# Side-chain replacements in a minibinder against a DUF2783 protein

The target was a DUF2783 domain-containing protein from the Rhizobium/Agrobacterium group.

Target sequence: MPTPLIRNPVNPEQLTLLQEVFDTTCSEHEIEKDSPDAEALALILVNSLQKGSSEKDQLEALAEALVQSR

Starting binder sequence: SRQEVLRALAEQIISLARRVPKISKKTERLVERALSEPPTEESLFELLIDVRKSNQRAKGREPLKDSQFFYRHLFRIVAKAIEEELQ

The two are predicted to dock like this:
Amino acid sequence: MPTPLIRNPVNPEQLTLLQEVFDTTCSEHEIEKDSPDAEALALILVNSLQKGSSEKDQLEALAEALVQSR
Amino acid sequence: SRQEVLRALAEQIISLARRVPKISKKTERLVERALSEPPTEESLFELLIDVRKSNQRAKGREPLKDSQFFYRHLFRIVAKAIEEELQ
């Protein structure tokens, strides 16, 4: 199945939110932004947004759960 | 093919640019280039970053710093999904 960005393009505001959560999470947990962990984080954030998780608090909680499960 | 993937990705990014209320002249030139020349990974990445900057400025915000890493991951995620769809 194609990614959500192919079928339902993310608008610019949603991209800003994802980028903010990604940057904050990597900084707070000392994750190298070009690492496999960062790639996994980006994938999970994009997928969750397509499932309707568009609020910052929800995305931050998801990012924290990913970090804790590694 | 890789060129088919890049063309499809270019269409997605151009669609995103058209949703920004007022894009900068730089972003306009990058869109025109993406329509008239074969796209490359780097040219599309530059376009995506500039579209985002135009959107932030249209809303009276300063562009976020150090955004390139997230957008490179996003770019590759979408490119891989397009590649899988074309298979």
């Amino acid at each position: 199945m194609p990614t959500p960005l192919i079928r339902n393009p993310v608008n610019p505001e949603q991209l800003t939110l994802l980028q903010e959560v990604f940057d904050t999470t990597c900084s707070e947990h000392e994750i190298e932004k070009d690492s496999p962990d960062a790639e996994a984080l980006a994938l999970i954030l994009v997928n969750s947004l397509q499932k309707g998780s568009s609020e910052k608090d929800q995305l931050e909680a998801l990012a924290e759960a990913l970090v804790q499960s590694r | 093919s890789r060129q088919e993937v890049l063309r499809a990705l270019a269409e997605q990014i151009i669609s995103l640019a058209r949703r920004v209320p007022k894009i900068s002249k730089k972003t306009e030139r990058l869109v025109e280039r993406a329509l008239s020349e074969p796209p490359t990974e780097e040219s599309l990445f530059e376009l995506l970053i500039d579209v985002r900057k135009s959107n932030q400025r249209a809303k009276g915000r300063e562009p976020l710093k150090d955004s390139q890493f997230f957008y490179r991951h996003l770019f590759r995620i979408v490119a891989k999904a397009i590649e899988e769809e074309l298979q």

All structures and changes in binding described here were computed, and none was checked by measurement.

## 1. L16Q

Leu16, in the binder's helix 1, rested against target Asn11, Pro12 and Leu15. The bottom line on L16Q was poorer predicted binding than the reference, meaning the best design so far, here the starting sequence. The mutant could not be placed reliably on the target. Losing nonpolar packing may have been costly in this background, and the replacement was set aside.

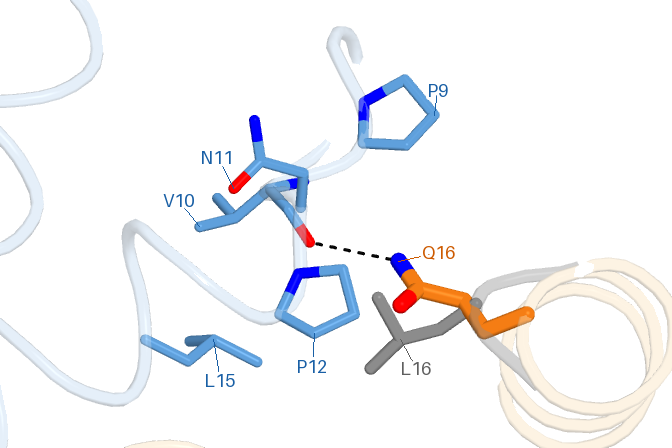
L16Q beside target Asn11, Pro12 and Leu15, with the old side chain gray, the new one orange and target residues blue. Dashes in these pictures mark polar contacts in a single prediction; the text counts only contacts that most of the models share.

## 2. P63L

Pro63 sat in the binder loop before helix 4 and had no lasting contact with the target. As for P63L, the binder ended up binding worse in the prediction, with no dependable bound arrangement. Proline restricts the backbone, so the starting design may have relied on a stiff loop. The reference stayed the same.

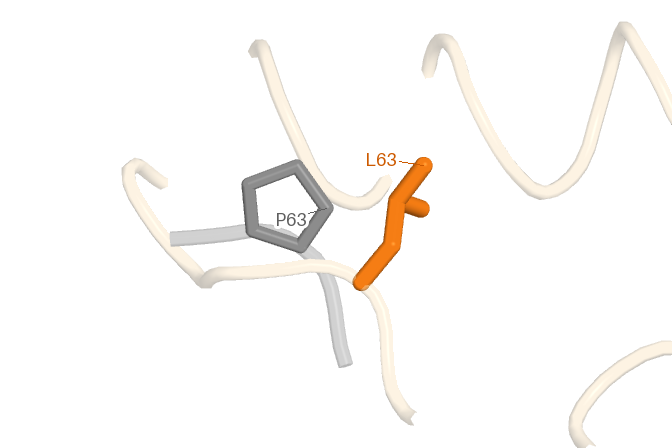
P63L, with no target residue near enough to be drawn.

## 3. V78K

Val78, in binder helix 4, leaned on target Leu5. In the computational screen, V78K was predicted to weaken binding. No clear binding mode emerged, plausibly because a charged lysine made a poor neighbor for leucine. Valine was retained.

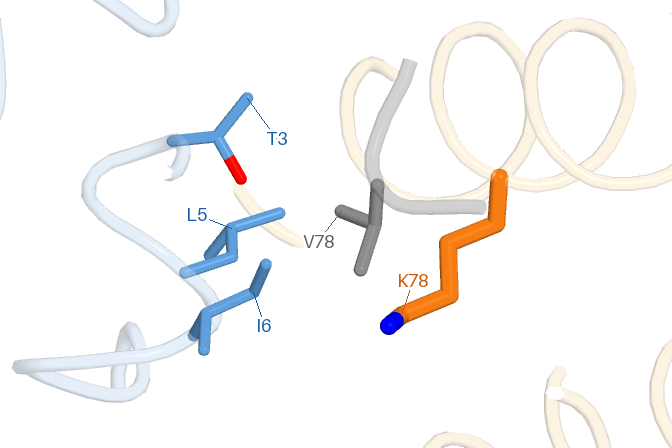
V78K laid onto the reference pose, near target Thr3, Leu5 and Ile6.

## 4. L16Q, P63L, Y71I and A81Q

This mutant combined L16Q and P63L with two replacements in binder helix 4. Y71I changed a tyrosine lying against target Leu15 and Gln19, and A81Q an alanine touching target Thr3. When all four were applied, binding was expected to strengthen greatly, and the mutant became the reference.

Binder Gln16 lay against target Val10 and hydrogen-bonded to its backbone, while binder Gln81 hydrogen-bonded to target Gln50. Binder Ile71 only grazed target Gln19, and Leu63 had no steady partner. Elsewhere, binder Arg52 gained packing against target Leu15, and binder Asp66 a salt bridge to target Lys33. Packing was lost between binder Lys59 and target Glu13, and between binder Val78 and target Leu5.

The new polar links may have secured the binder's position, but no single replacement could be credited. L16Q and P63L had each hurt alone, so either their effects depended on context or the other two outweighed them.

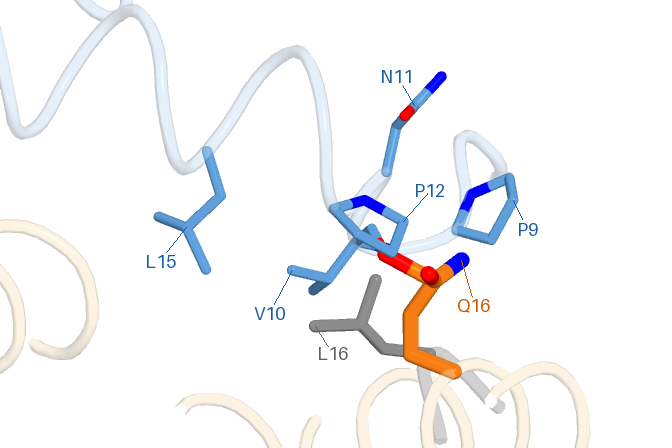
L16Q with target Pro9, Val10, Asn11, Pro12 and Leu15.

## 5. I77F

Ile77, in binder helix 4, nestled among target Ala42, Leu43 and Val46. The verdict on I77F was much poorer predicted binding, and no trustworthy complex was obtained. Both side chains are hydrophobic, so shape was the likely problem: a rigid ring may not have fitted against this target helix. Isoleucine stayed.

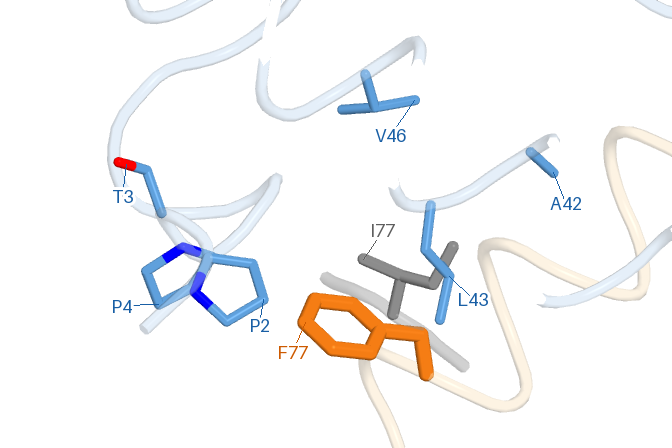
I77F among target residues including Ala42, Leu43 and Val46.

## 6. Q16G, F70R, V78L and Q81R

Binder Gln16 and Gln81 hydrogen-bonded to target Val10 and Gln50, respectively. In helix 4, Phe70 packed among target Leu15, Leu18, Gln19, Phe22 and Ala42, while binder Val78 brushed target Ile6. With these four replacements, the binder ended up binding far worse in the model, and none was kept.

Its position on the target was uncertain. Putting arginine into a largely nonpolar patch was a plausible cause, although glycine also removed a hydrogen-bonding side chain and could have loosened helix 1.

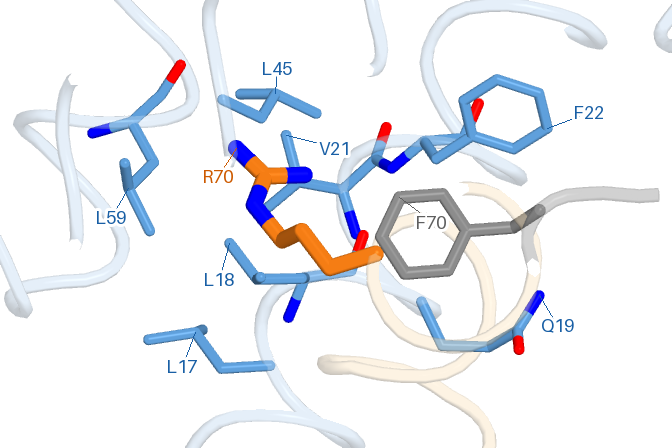
F70R laid onto the reference pose, with target residues including Leu18, Gln19 and Phe22.

## 7. F69R

Phe69, early in binder helix 4, lay against the target loop residues Lys33 and Asp34. Computationally, F69R was predicted to weaken binding sharply, so it was dropped. The mutant found no convincing placement. Arginine probably gave up the ring's packing while bringing positive charge near the target lysine.

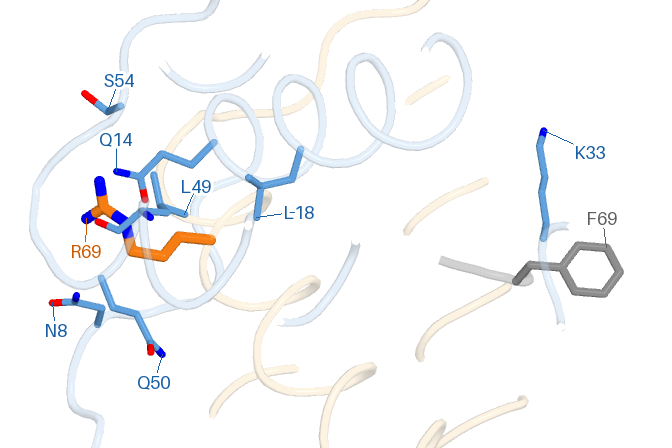
F69R laid onto the reference pose, with target residues including Leu18, Lys33 and Leu49.

## 8. Q12M, R52Y, F69N and I77E

In binder helix 1, Gln12 touched target Ile6 and hydrogen-bonded to its backbone. In helix 3, Arg52 lay along target Leu15 and hydrogen-bonded to target Thr16. Binder Phe69 covered target Lys33 and Asp34, and binder Ile77 met target Ala42, Leu43 and Val46. Once all four were replaced, binding was expected to weaken greatly, and the reference stood.

The binder sat in a different pose. Its Met12 touched target Leu5, Arg7 and Leu43, its Tyr52 target Pro36, and its Glu77 target Ile44 and Leu66. Its Asn69 had no stable partner. Making two hydrophobic positions polar may have disfavored the original arrangement.

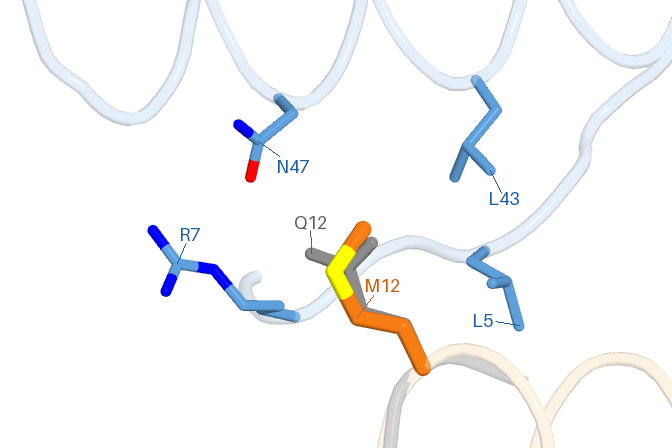
Q12M near target Leu5, Arg7, Leu43 and Asn47, with the reference binder laid onto the new pose.

## 9. F69S

F69S put a small polar residue where the binder's ring had met target Lys33 and Asp34. The bottom line was much poorer predicted binding, without a well-defined complex. Serine adds no charge, which suggested that losing the ring was damaging in itself. Phenylalanine remained.

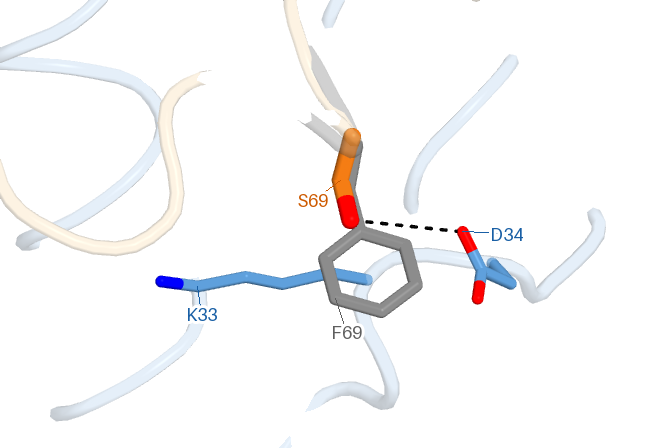
F69S beside target Lys33 and Asp34.

## 10. Q16F, S67R, F69Y and L74R

Binder Gln16 bonded to the backbone of target Val10. In helix 4, Ser67 skimmed target Gln19, Phe69 covered target Lys33 and Asp34, and binder Leu74 touched target Val46. As for this combination, modelled binding ended up far worse, and it was discarded.

No reliable contacts could be read. Phenylalanine at 16 could not supply the side-chain hydrogen bond, and the arginines may have crowded the interface. The conservative F69Y could not be judged separately.

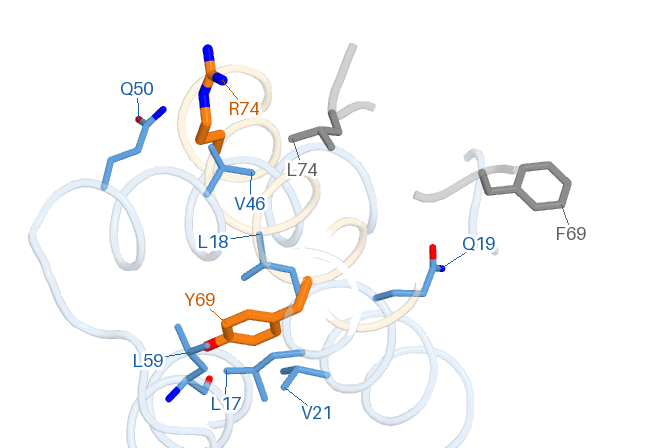
L74R and F69Y laid onto the reference pose, with target residues including Leu18, Gln19 and Val46.

## 11. V5I, L48Y, S54D and I71Y

Binder Val5 in helix 1 and Ser54 in helix 3 made no persistent target contact. Leu48, also in helix 3, just reached target Val10, and binder Ile71 grazed target Gln19. In the screen, the four replacements were predicted to weaken binding severely, and none was adopted.

The restored Tyr71 hydrogen-bonded to target Gln19, but the other three new residues had no steady partners, and binder Asn55 lost its packing against target Pro12. These modest changes did not explain so large a drop.

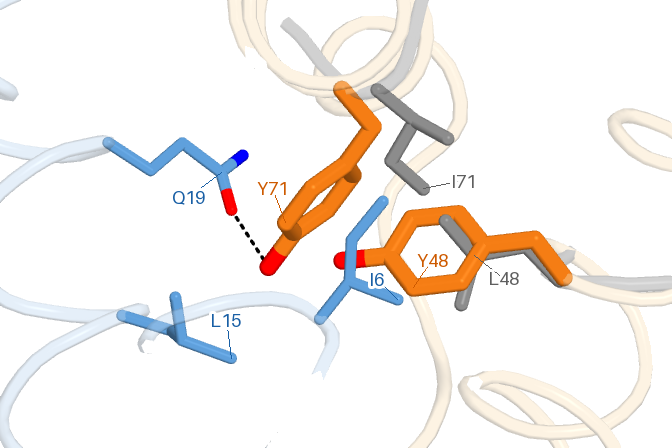
L48Y and I71Y near target Ile6, Leu15 and Gln19, with the reference binder laid onto the new pose.

## 12. Q12W

Gln12, in binder helix 1, engaged target Ile6 through packing and a hydrogen bond to its backbone. When Q12W was applied, the hold on the target was predicted to strengthen greatly. This mutant became the reference, with the four replacements from mutant 4 carried along.

Trp12 still packed against target Ile6 but lacked the hydrogen bond. Binder Arg19 gained packing against target Pro12, and binder Lys59 regained it against target Glu13. The broad indole ring probably suited the nonpolar isoleucine better than an amide had, and may have helped seat the rest of the binder.

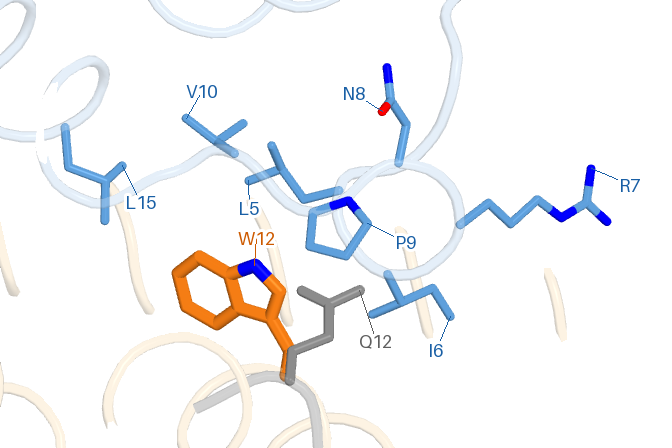
Q12W beside target Leu5 through Val10, and Leu15.

## 13. R61G

Arg61, in the binder loop between helices 3 and 4, made only glancing contact with target Thr16. The upshot of R61G was much poorer predicted binding, with no credible docked structure. That faint contact hardly accounted for the loss, though glycine may have made the loop too flexible. Arginine was kept.

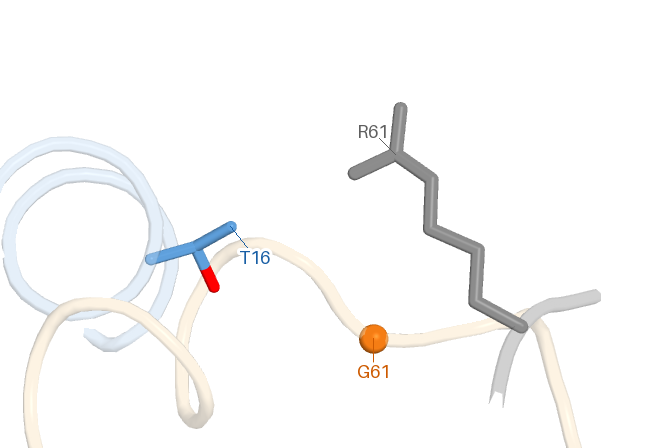
R61G laid onto the reference pose, near target Thr16.

## 14. F70M, H73R, L74H and E85P

All four positions lay in binder helix 4. Phe70 contacted target Leu18, Gln19, Phe22 and Ala42. His73 touched target Phe22, Glu39 and Ala42 and hydrogen-bonded to the backbone of target Lys33. Leu74 now rested on target Leu15, and Glu85 formed a salt bridge with target Arg7. With this set, the binder ended up binding far worse in the prediction, leaving the reference unchanged.

The bound geometry was unresolved. Disturbed central packing, a lost charge pair and a helix-breaking proline could each have contributed.

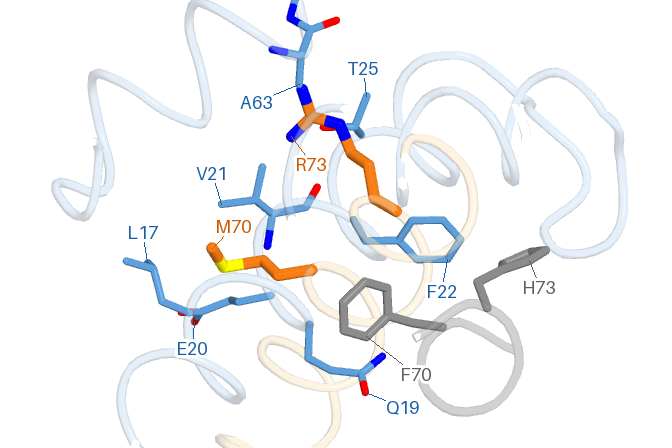
F70M and H73R laid onto the reference pose, with target residues including Gln19, Phe22 and Thr25.

## 15. F69E

F69E placed an acidic side chain where binder Phe69 had rested on target Lys33 and Asp34. The calculations predicted that it would weaken binding greatly, and it was not retained.

Glu69 touched only target Lys33, without a salt bridge. Binder Trp12 left target Ile6 and hydrogen-bonded to the backbone of target Val10. Binder Gln16 gained packing on target Pro12, and binder Ser67 a hydrogen bond to target Asp23. Binder Arg52 and Gln56 lost their hydrogen bonds to target Pro12 and Thr16, respectively. With positive, neutral and negative replacements all faring poorly at 69, the ring's packing seemed to be what mattered.

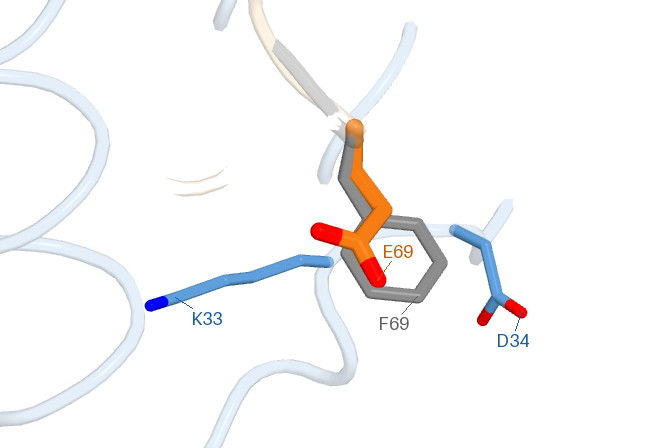
F69E beside target Lys33 and Asp34.

## 16. S67L

Ser67, near the start of binder helix 4, lightly touched target Gln19 and Asp23. With S67L applied, binding was expected to weaken substantially, and no consistent placement was found. Leucine may have been too bulky and greasy for this polar spot, so serine stayed.

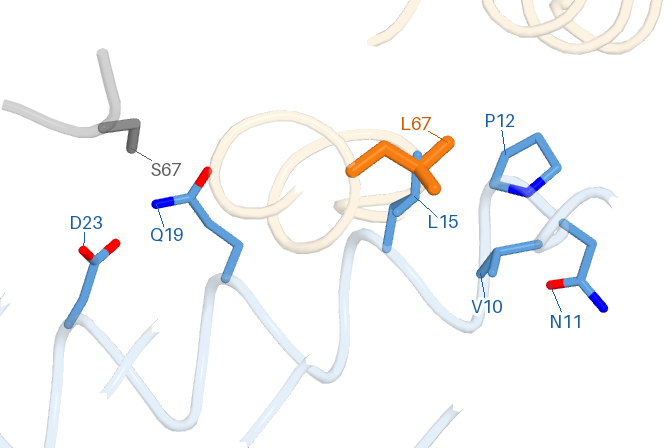
S67L laid onto the reference pose, with target residues including Leu15, Gln19 and Asp23.

## 17. Q56I, R61V, S67G and L74Q

Gln56, in binder helix 3, hydrogen-bonded to target Thr16, which binder Arg61 also brushed. Binder Ser67 skimmed target Gln19 and Asp23, and binder Leu74 met target Leu15. The bottom line on this mutant was far poorer predicted binding, and it was set aside.

Its contacts could not be assigned with confidence. Isoleucine could not make the side-chain hydrogen bond, and glutamine made a hydrophobic contact polar, but the changes at 61 and 67 might have mattered too.

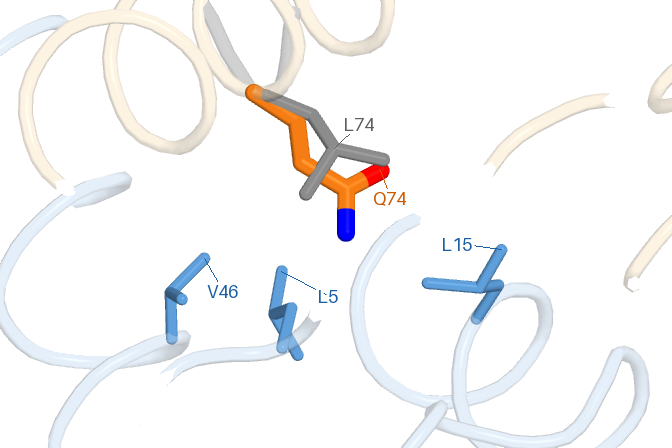
L74Q laid onto the reference pose, near target Leu5, Leu15 and Val46.

## 18. R19M, R52S, F69R and F70V

Arg19, in binder helix 1, lay against target Asn11 and Pro12. Binder Arg52 touched target Leu15 and hydrogen-bonded to target Thr16 and the Pro12 backbone. Binder Phe69 covered target Lys33 and Asp34, and binder Phe70 met target Leu18, Gln19, Phe22 and Ala42. As for these four replacements, computed binding ended up far worse, and the reference held.

Binder Met19 kept only target Pro12, and binder Ser52 hydrogen-bonded to target Gln19. Arg69 kept both loop contacts and formed a salt bridge with target Asp34, while binder Val70 no longer reached target Ala42. Binder Trp12 again traded target Ile6 for the Val10 backbone. Binder Gln16 and Val20 gained packing, but Gln56 lost its hydrogen bond and Lys59 its packing. The new salt bridge apparently could not offset the combined losses.

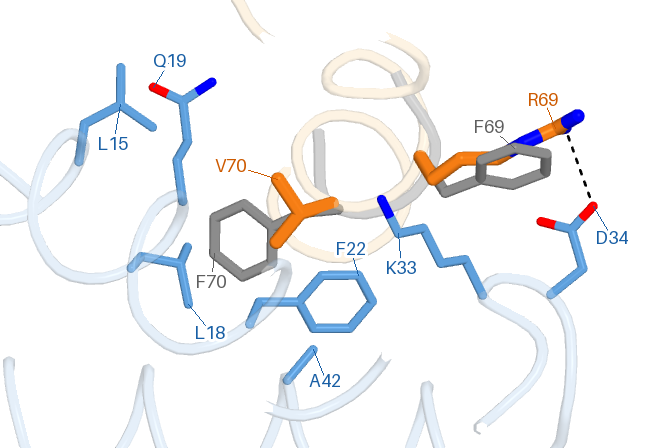
F70V and F69R with target residues including Leu18, Phe22, Lys33, Asp34 and Ala42.

## What this target wants from a binder

The best design was mutant 12, which carried Q12W, L16Q, P63L, Y71I and A81Q. It was predicted to bind far better than the start, and its interface was modelled with confidence.

Final sequence: SRQEVLRALAEWIISQARRVPKISKKTERLVERALSEPPTEESLFELLIDVRKSNQRAKGRELLKDSQFFIRHLFRIVAKQIEEELQ

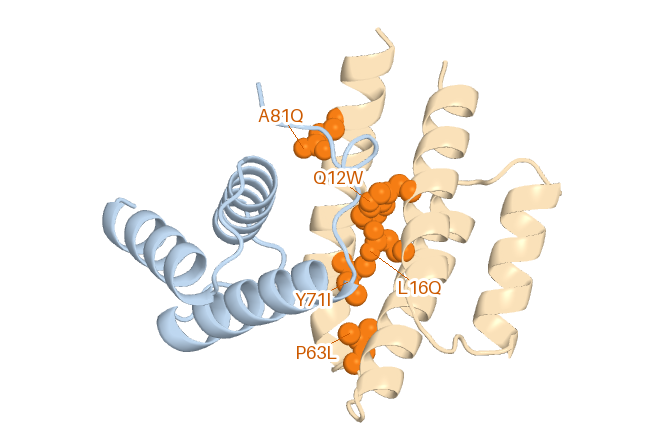
The whole final complex, with the target pale blue, the binder pale orange and side chains that differ from the start as orange spheres.

The predictions favored a largely hydrophobic face on binder helix 4. Phe69 covered target Lys33 and Asp34, while binder Phe70 and His73 met target Phe22 and Ala42. Aliphatic residues completed the face: binder Leu74 against target Leu15, binder Ile77 against target Ala42, Leu43 and Val46, and binder Val78 and Ile82 against target Ile6. Single replacements supported the choices at 69, 77 and 78, whereas 70, 73 and 74 were changed only in groups and 82 was never varied. In helix 1, a large aromatic residue, Trp12 against target Ile6, gave the one predicted gain traceable to a single replacement.

Around this core, the predictions favored polar partners, on less direct evidence. Binder Gln16 and Gln81 hydrogen-bonded to the target's Val10 backbone and Gln50, and binder Arg52, Asn55 and Gln56 converged on target Thr16. Binder Lys59, Asp66 and Glu85 formed salt bridges with target Glu13, Lys33 and Arg7, respectively.

The predictions argued against charged or small polar residues at binder position 69, a bulky ring at 77, lysine at 78, leucine at 67 and glycine at 61. They also favored preserving the hydrophobic face over trading it for an extra hydrogen bond or salt bridge.